Side-chain replacements in a minibinder against a Legionella Fic/DOC family protein

This site on a Legionella Fic/DOC family protein posed a problem of mixed chemistry: a binder had to cover aromatic rings and prolines while accommodating acidic side chains and the polar backbone of loops. The starting design, 67 residues long, met it with two helices. All structures and outcomes here came from computational prediction, and none from experiment.

Target sequence: MLEIFDENHCFSAEDLCNIHELWLGDVYPFAGKYRTVNMEKAGFPFAPAINIAKLMVAFEKEYLSNYTPCHYTDLDELAYALGVVHVEFIIIHPFREGNGRTARLLADLMVMQAKKPPLNYTAIDQTQNPEGFSHYILAIHAGFTGDYSLISSIFKLLIEQSI

Starting binder: SEIKELIDLLPKQQSIFRKRMKRWLKLFKESKRSGKLTPEDEAYVIANVAAMFEMFEEMMKRMQENQ

The predicted pose of the binder on its target:
Amino acid sequence: MLEIFDENHCFSAEDLCNIHELWLGDVYPFAGKYRTVNMEKAGFPFAPAINIAKLMVAFEKEYLSNYTPCHYTDLDELAYALGVVHVEFIIIHPFREGNGRTARLLADLMVMQAKKPPLNYTAIDQTQNPEGFSHYILAIHAGFTGDYSLISSIFKLLIEQSI
Amino acid sequence: SEIKELIDLLPKQQSIFRKRMKRWLKLFKESKRSGKLTPEDEAYVIANVAAMFEMFEEMMKRMQENQ
């Protein structure tokens, strides 16, 4: 899986579908395909299903093409790039399941393009650190409103803990 | 619709949220014009917009309280 994406790869919406299918194809019959049902979680306004395809095209154009290949050497710039891409993907929530796992894999691929190790997500895992998970959810909500500072701080912590 | 009026009332300094809401409204209008919207999809979009503004107001309140 990771061997087909080198350090100069510019990620696409199709790459995310292919990753989802490859990783989760043995688990979900819908792997690799956008959801067709509307979804919410605890009142969070995930994108209407009818808009997902066009929103993923815009996500690729405005975020994936601007932040990948991810070659940031400054830690604050790297954390910001990871944070923006992560929030904007999560807001769309394009799959029926596996959105969090796909988002984390994308962040790991980006951080490896920046020559850093894959991240350890224990600090924001709902089971292992409920308080950290609550802060992560708040950071996603802030990002929805245009404030990426909280999610950037979280990714900076994750990067620092991995190096 | 009333959604556009709510978007137009957003402060200009919240440009990312305003741009996001304008894009989502544009896509909703395109879907409605094409005849692809079911009544259930339309109801979801309207409820979702209300939730978006509620979340925006809550986040603005939290930022003020952290001052």

Each variant was made from, and compared with, the best binder so far, called the parent sequence. All replacements were in the binder.

1. Methionine 59 to asparagine changed a second-helix residue that lay against target Leu138, His141, Ala142 and Thr145. The variant was expected to be a stronger binder and became the parent sequence. Asn59 hydrogen-bonded to target Thr145 and Asp147, suggesting that a short amide suited this polar edge.

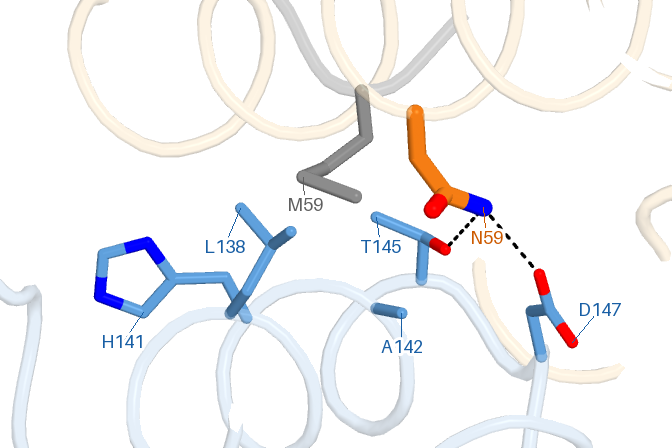
Methionine 59 to asparagine near target Thr145 and Asp147, with the old side chain gray, the new one orange and target residues blue. These views use one predicted model apiece and draw its polar contacts as dashes; the text follows the consensus of the predictions, so the two can differ.

2. Asparagine 48 to tyrosine altered a second-helix contact with target Pro45. A weaker binder was predicted, and the parent sequence stayed. The ring reached target residues Pro45 through Pro48 and Phe144, but binder Asp41, Tyr44 and Met55 each lost a contact. Its bulk may have disturbed the helix's fit.

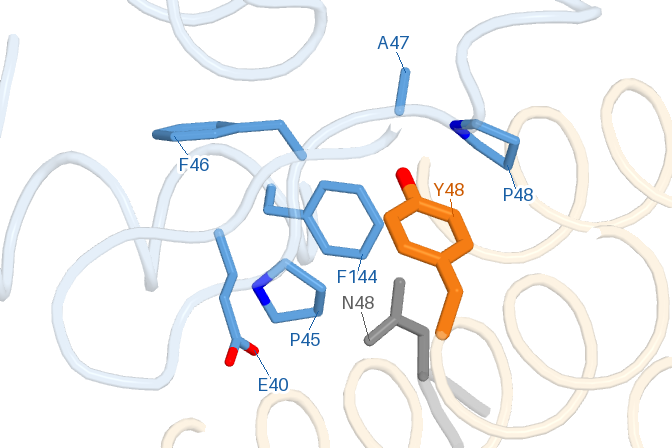
Asparagine 48 to tyrosine beside target Pro45, Phe46, Pro48 and Phe144.

3. Leucine 27 to isoleucine, in the first helix against target Asn51, Lys54 and Leu55, came with isoleucine 46 to lysine, which had no lasting target partner. The pair was expected to give a stronger binder and was carried forward. Ile27 kept the same neighbors, Lys46 stayed unengaged, and binder Arg23 gained a hydrogen bond to target Tyr63. Neither replacement could be credited alone.

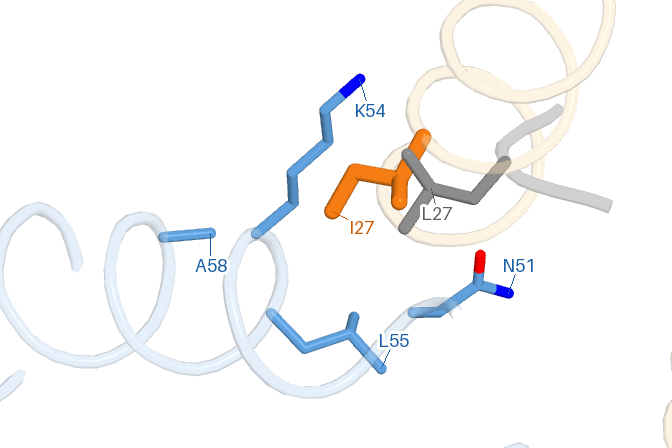
Leucine 27 to isoleucine among target Asn51, Lys54 and Leu55.

4. This variant combined glutamine 14 to histidine, isoleucine 27 to arginine, leucine 37 to phenylalanine and aspartate 41 to glutamate. Gln14 had grazed target Thr145 and Gly146, Ile27 had met target Asn51, Lys54 and Leu55, and the other two had touched target Ile50. It was expected to be a far weaker binder and was dropped. No reliable pose emerged, leaving the cause unresolved.

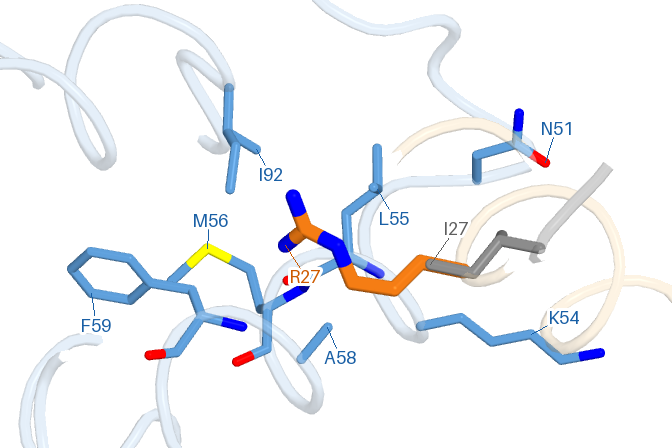
Isoleucine 27 to arginine, laid onto the earlier design's pose, near target Asn51, Lys54 and Leu55.

5. Methionine 55 to isoleucine changed a second-helix residue resting on target Phe44, Pro45, His141 and Phe144. The prediction was a weaker binder, so methionine stayed. Ile55 lost target Pro45, and binder Met52 lost target Pro45 and Phe144. Branching next to the backbone perhaps fitted this aromatic patch poorly.

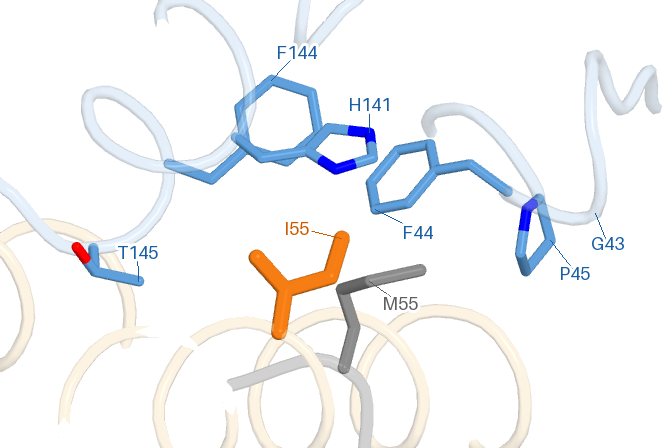
Methionine 55 to isoleucine with target Phe44, Pro45, His141 and Phe144.

6. Glutamine 13 to valine altered a first-helix position with no persistent target contact. The variant was expected to be a much weaker binder and was set aside. Val13 touched target Gly146 and Asp147, while binder Arg20 traded a hydrogen bond to the target Gly143 backbone for one to Tyr148. These shifts did not explain so large a decline.

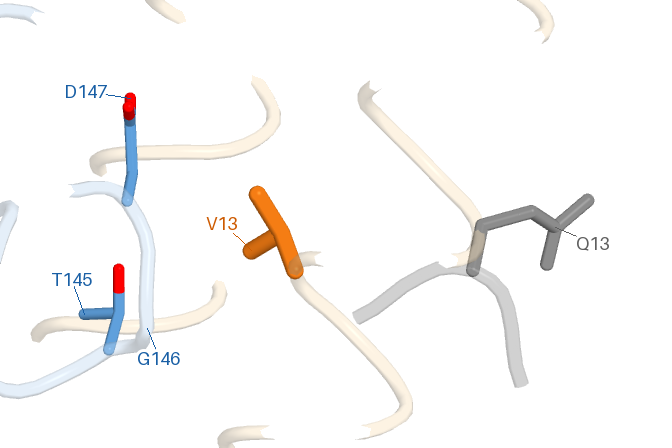
Glutamine 13 to valine near target Gly146 and Asp147, with the old binder laid onto the new pose.

7. Leucine 9 to tyrosine, glutamine 13 to valine, alanine 47 to tyrosine and methionine 55 to leucine came together. Only Met55 had consistently touched the target, at Phe44, Pro45, His141 and Phe144. Expected to be a stronger binder, this became the parent sequence. Tyr47 hydrogen-bonded to target Glu40 and covered Pro45, possibly compensating for Leu55 leaving that proline. Tyr9 and Val13 made no regular contact. Valine's penalty when tried alone was apparently offset or absent in this setting.

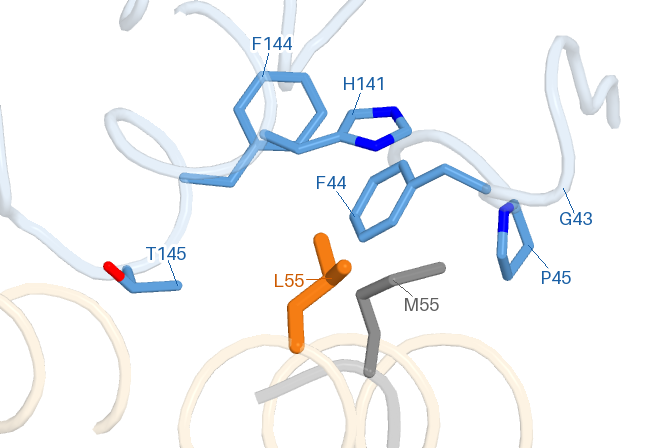
Methionine 55 to leucine beside target Phe44, Pro45, His141 and Phe144.

8. Arginine 23 to asparagine replaced a first-helix residue that touched target Ala58 and formed a salt bridge with Glu62. Predicted binding was essentially unchanged, and arginine was retained. Asn23 only brushed target Ala58, suggesting that the salt bridge contributed little net benefit.

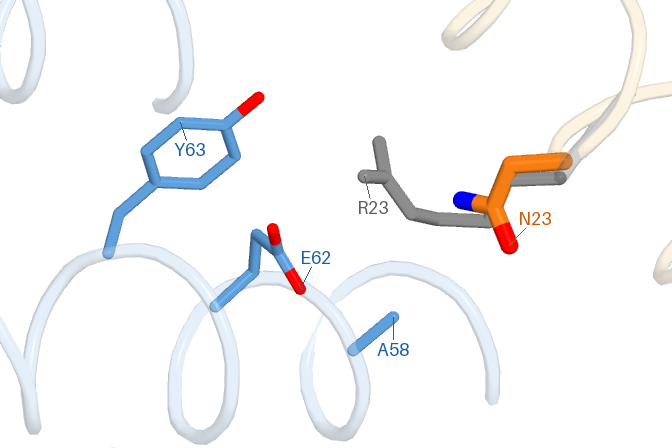
Arginine 23 to asparagine near target Ala58, Glu62 and Tyr63.

9. Isoleucine 16 to arginine was paired with tyrosine 44 to phenylalanine. Ile16 had lain on target Gly146 and Tyr148; Tyr44 had met target Asn38, Pro45 and Pro48 and hydrogen-bonded to the backbone of Met39 and Phe46. A stronger binder was expected, and both replacements were kept. Arg16 added hydrogen bonds to target Tyr80 and the Gly146 backbone. Binder Phe44 preserved the packing without the hydroxyl's bonds, which may barely have repaid the cost of shedding water. The two contributions were not separated.

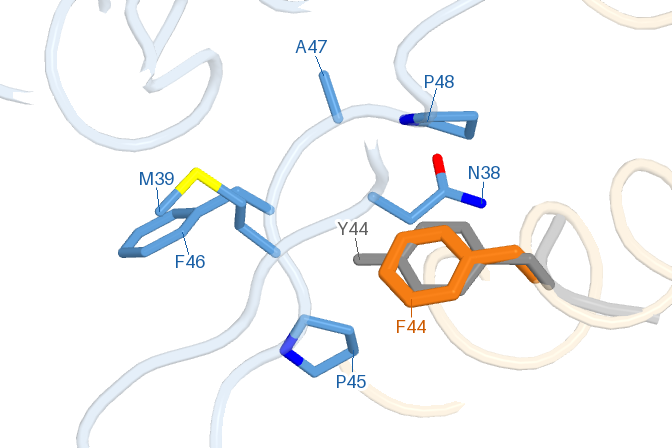
Tyrosine 44 to phenylalanine against target Asn38, Pro45 and Pro48.

10. Phenylalanine 44 to methionine exchanged the second-helix ring lying on target Asn38, Pro45 and Pro48. The variant was expected to be a weaker binder and was not kept. Met44 held only target Asn38, so a flat ring probably covered the two prolines better than a flexible chain.

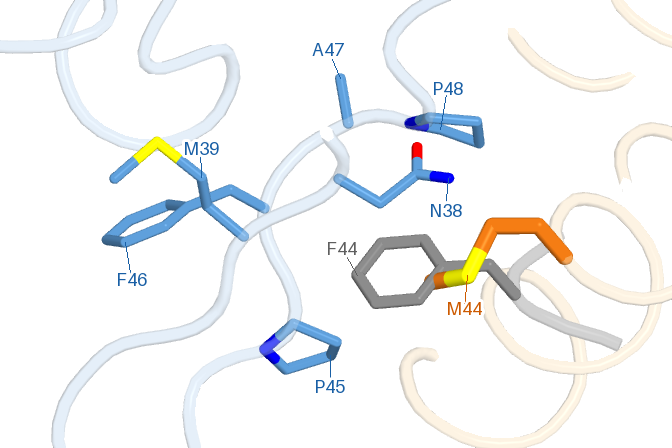
Phenylalanine 44 to methionine with target Asn38, Pro45 and Pro48.

11. The replacements were arginine 16 to isoleucine, phenylalanine 17 to alanine, arginine 20 to lysine and aspartate 41 to asparagine. On the target, Arg16 had engaged Tyr80, Gly146 and Tyr148; Phe17 had touched Thr145; Arg20 had held Glu88, Ile91, Gly143 and Phe144; and Asp41 had met Ile50. A far weaker binder was predicted, and the parent sequence stood. Lys20 kept the salt bridge and backbone bonds but lost the packing, Ile16 lacked arginine's hydrogen bonds, and Ala17 scarcely reached the target. Asn41 added a bond to target Asn38. Reduced packing was a plausible cause, though not isolated.

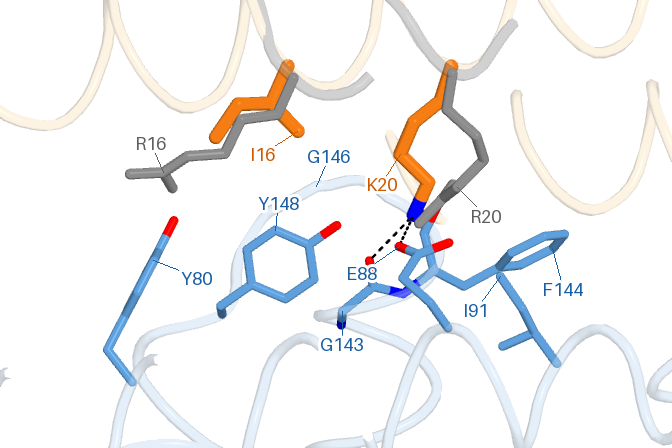
Arginine 20 to lysine and arginine 16 to isoleucine near target Tyr80, Glu88, Phe144 and Tyr148.

12. Phenylalanine 17 to arginine accompanied phenylalanine 44 to tyrosine, valine 45 to leucine and tyrosine 47 to phenylalanine. Phe17 had touched target Thr145, while the others together had covered target Asn38, Glu40, Pro45 and Pro48. This was expected to be a much weaker binder and was discarded. Arg17 formed a salt bridge with target Asp147, Tyr44 regained its backbone bonds, and Leu45 kept target Pro48. However, Phe47 lost target Glu40 and binder Tyr9 lost its hold on target Asp147 and Ser149, perhaps outweighing the gains.

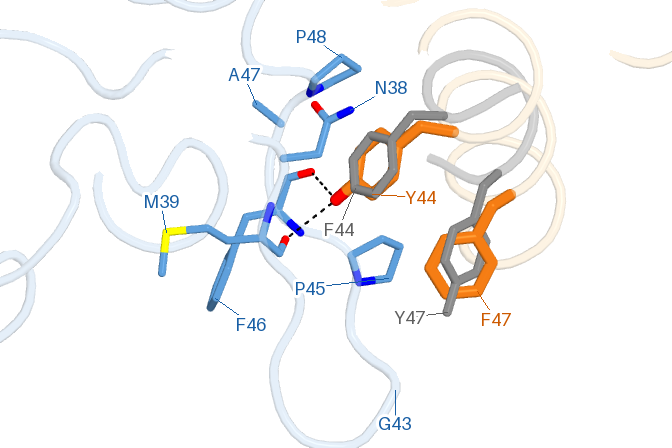
Phenylalanine 44 to tyrosine and tyrosine 47 to phenylalanine beside target Asn38, Pro45 and Pro48.

13. Arginine 16 to aspartate reversed the charge of a first-helix residue contacting target Tyr80, Gly146 and Tyr148. The variant was expected to bind about equally well, and the parent sequence remained. Asp16 kept only the packing against target Tyr148, implying that arginine's charge and hydrogen bonds were dispensable.

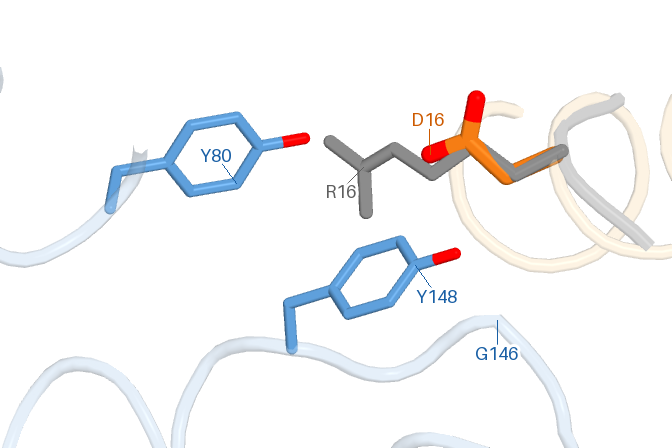
Arginine 16 to aspartate with target Tyr80, Gly146 and Tyr148.

14. Serine 15 to arginine and serine 31 to lysine both fell in the first helix. Ser15 had lacked a regular partner, whereas Ser31 had hydrogen-bonded to target Asn51. The pair was expected to make a far weaker binder and was not adopted. The complex could not be modelled with confidence, so crowding or excess positive charge remained guesses.

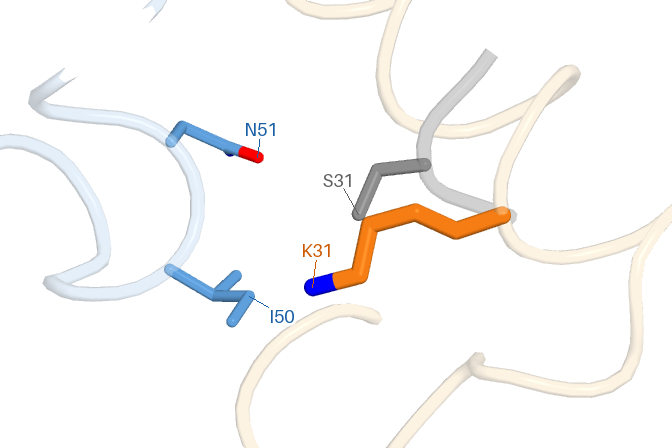
Serine 31 to lysine near target Ile50 and Asn51.

15. Lysine 29 to glutamate was combined with asparagine 48 to tyrosine. Lys29 had made no lasting contact; Asn48 had bonded to the backbone of target Pro45 and Phe46 and touched Pro48. A much weaker binder was expected, and neither was kept. Glu29 stayed unengaged, while Tyr48 spread over the target loop without those hydrogen bonds. As in variant 2, the ring may have been too bulky, although the charge reversal could also have mattered.

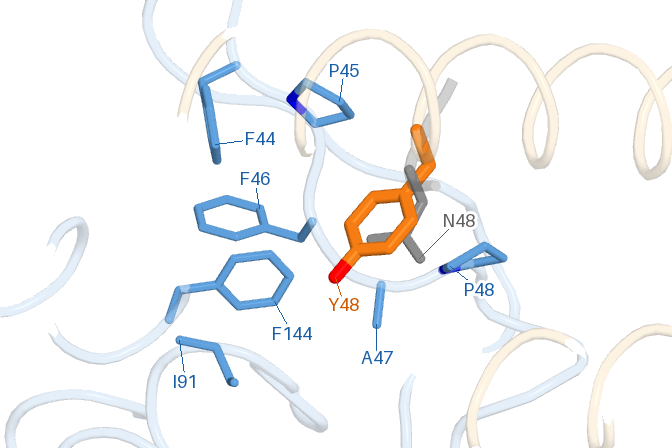
Asparagine 48 to tyrosine against target Pro45, Phe46, Ala47 and Pro48.

16. Tyrosine 47 to tryptophan enlarged a second-helix ring that touched target Pro45 and hydrogen-bonded to Glu40. The variant was expected to be a weaker binder, so tyrosine stayed. Trp47 kept both neighbors and added target Gly43 but lost the hydrogen bond, suggesting that a well-placed hydroxyl mattered more than extra surface.

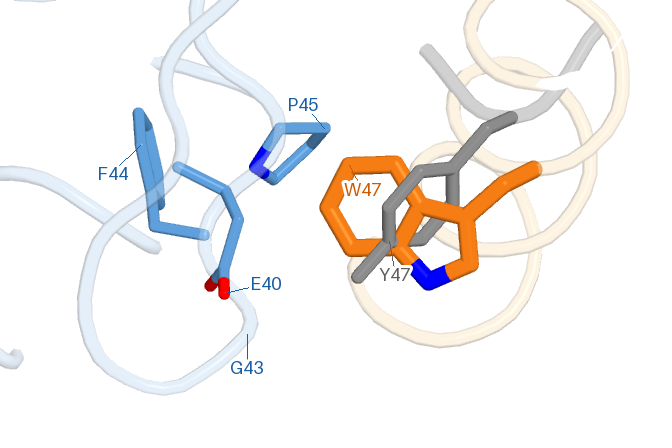
Tyrosine 47 to tryptophan beside target Glu40, Gly43 and Pro45.

The best design was variant 9, which also carried the replacements from variants 1, 3 and 7. It was expected to be a far stronger binder than the start, and its interface was modelled with confidence.

Final binder: SEIKELIDYLPKVQSRFRKRMKRWLKIFKESKRSGKLTPEDEAFVKYNVAAMFELFEENMKRMQENQ

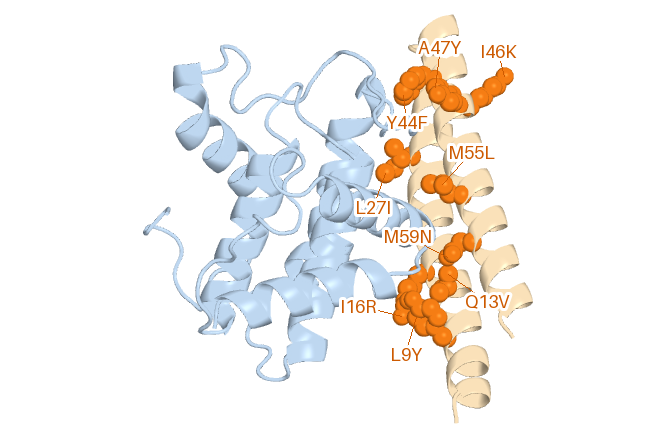
The whole final complex, with the target pale blue, the binder pale orange and side chains that differ from the start as orange spheres.

The predictions favored a binder with aromatic rings on the target's proline-bearing loop: phenylalanine at binder position 44, and tyrosine at 47 reaching target Glu40. They favored short amides at binder positions 48, against the loop backbone, and 59, beside target Thr145 and Asp147. Leucine at binder position 55 was accepted on the aromatic patch, though tested only in combination.

In the first helix, binder Arg20 combined packing with a salt bridge to target Glu88, while binder Trp24 and Ile27 covered target Leu55 and its surroundings; none was tested alone. Binder positions 16 and 23 tolerated shorter polar residues. The predictions argued against tyrosine at 48, isoleucine at 55, methionine at 44 and tryptophan at 47, and less certainly against long, positively charged side chains at 27 and 31.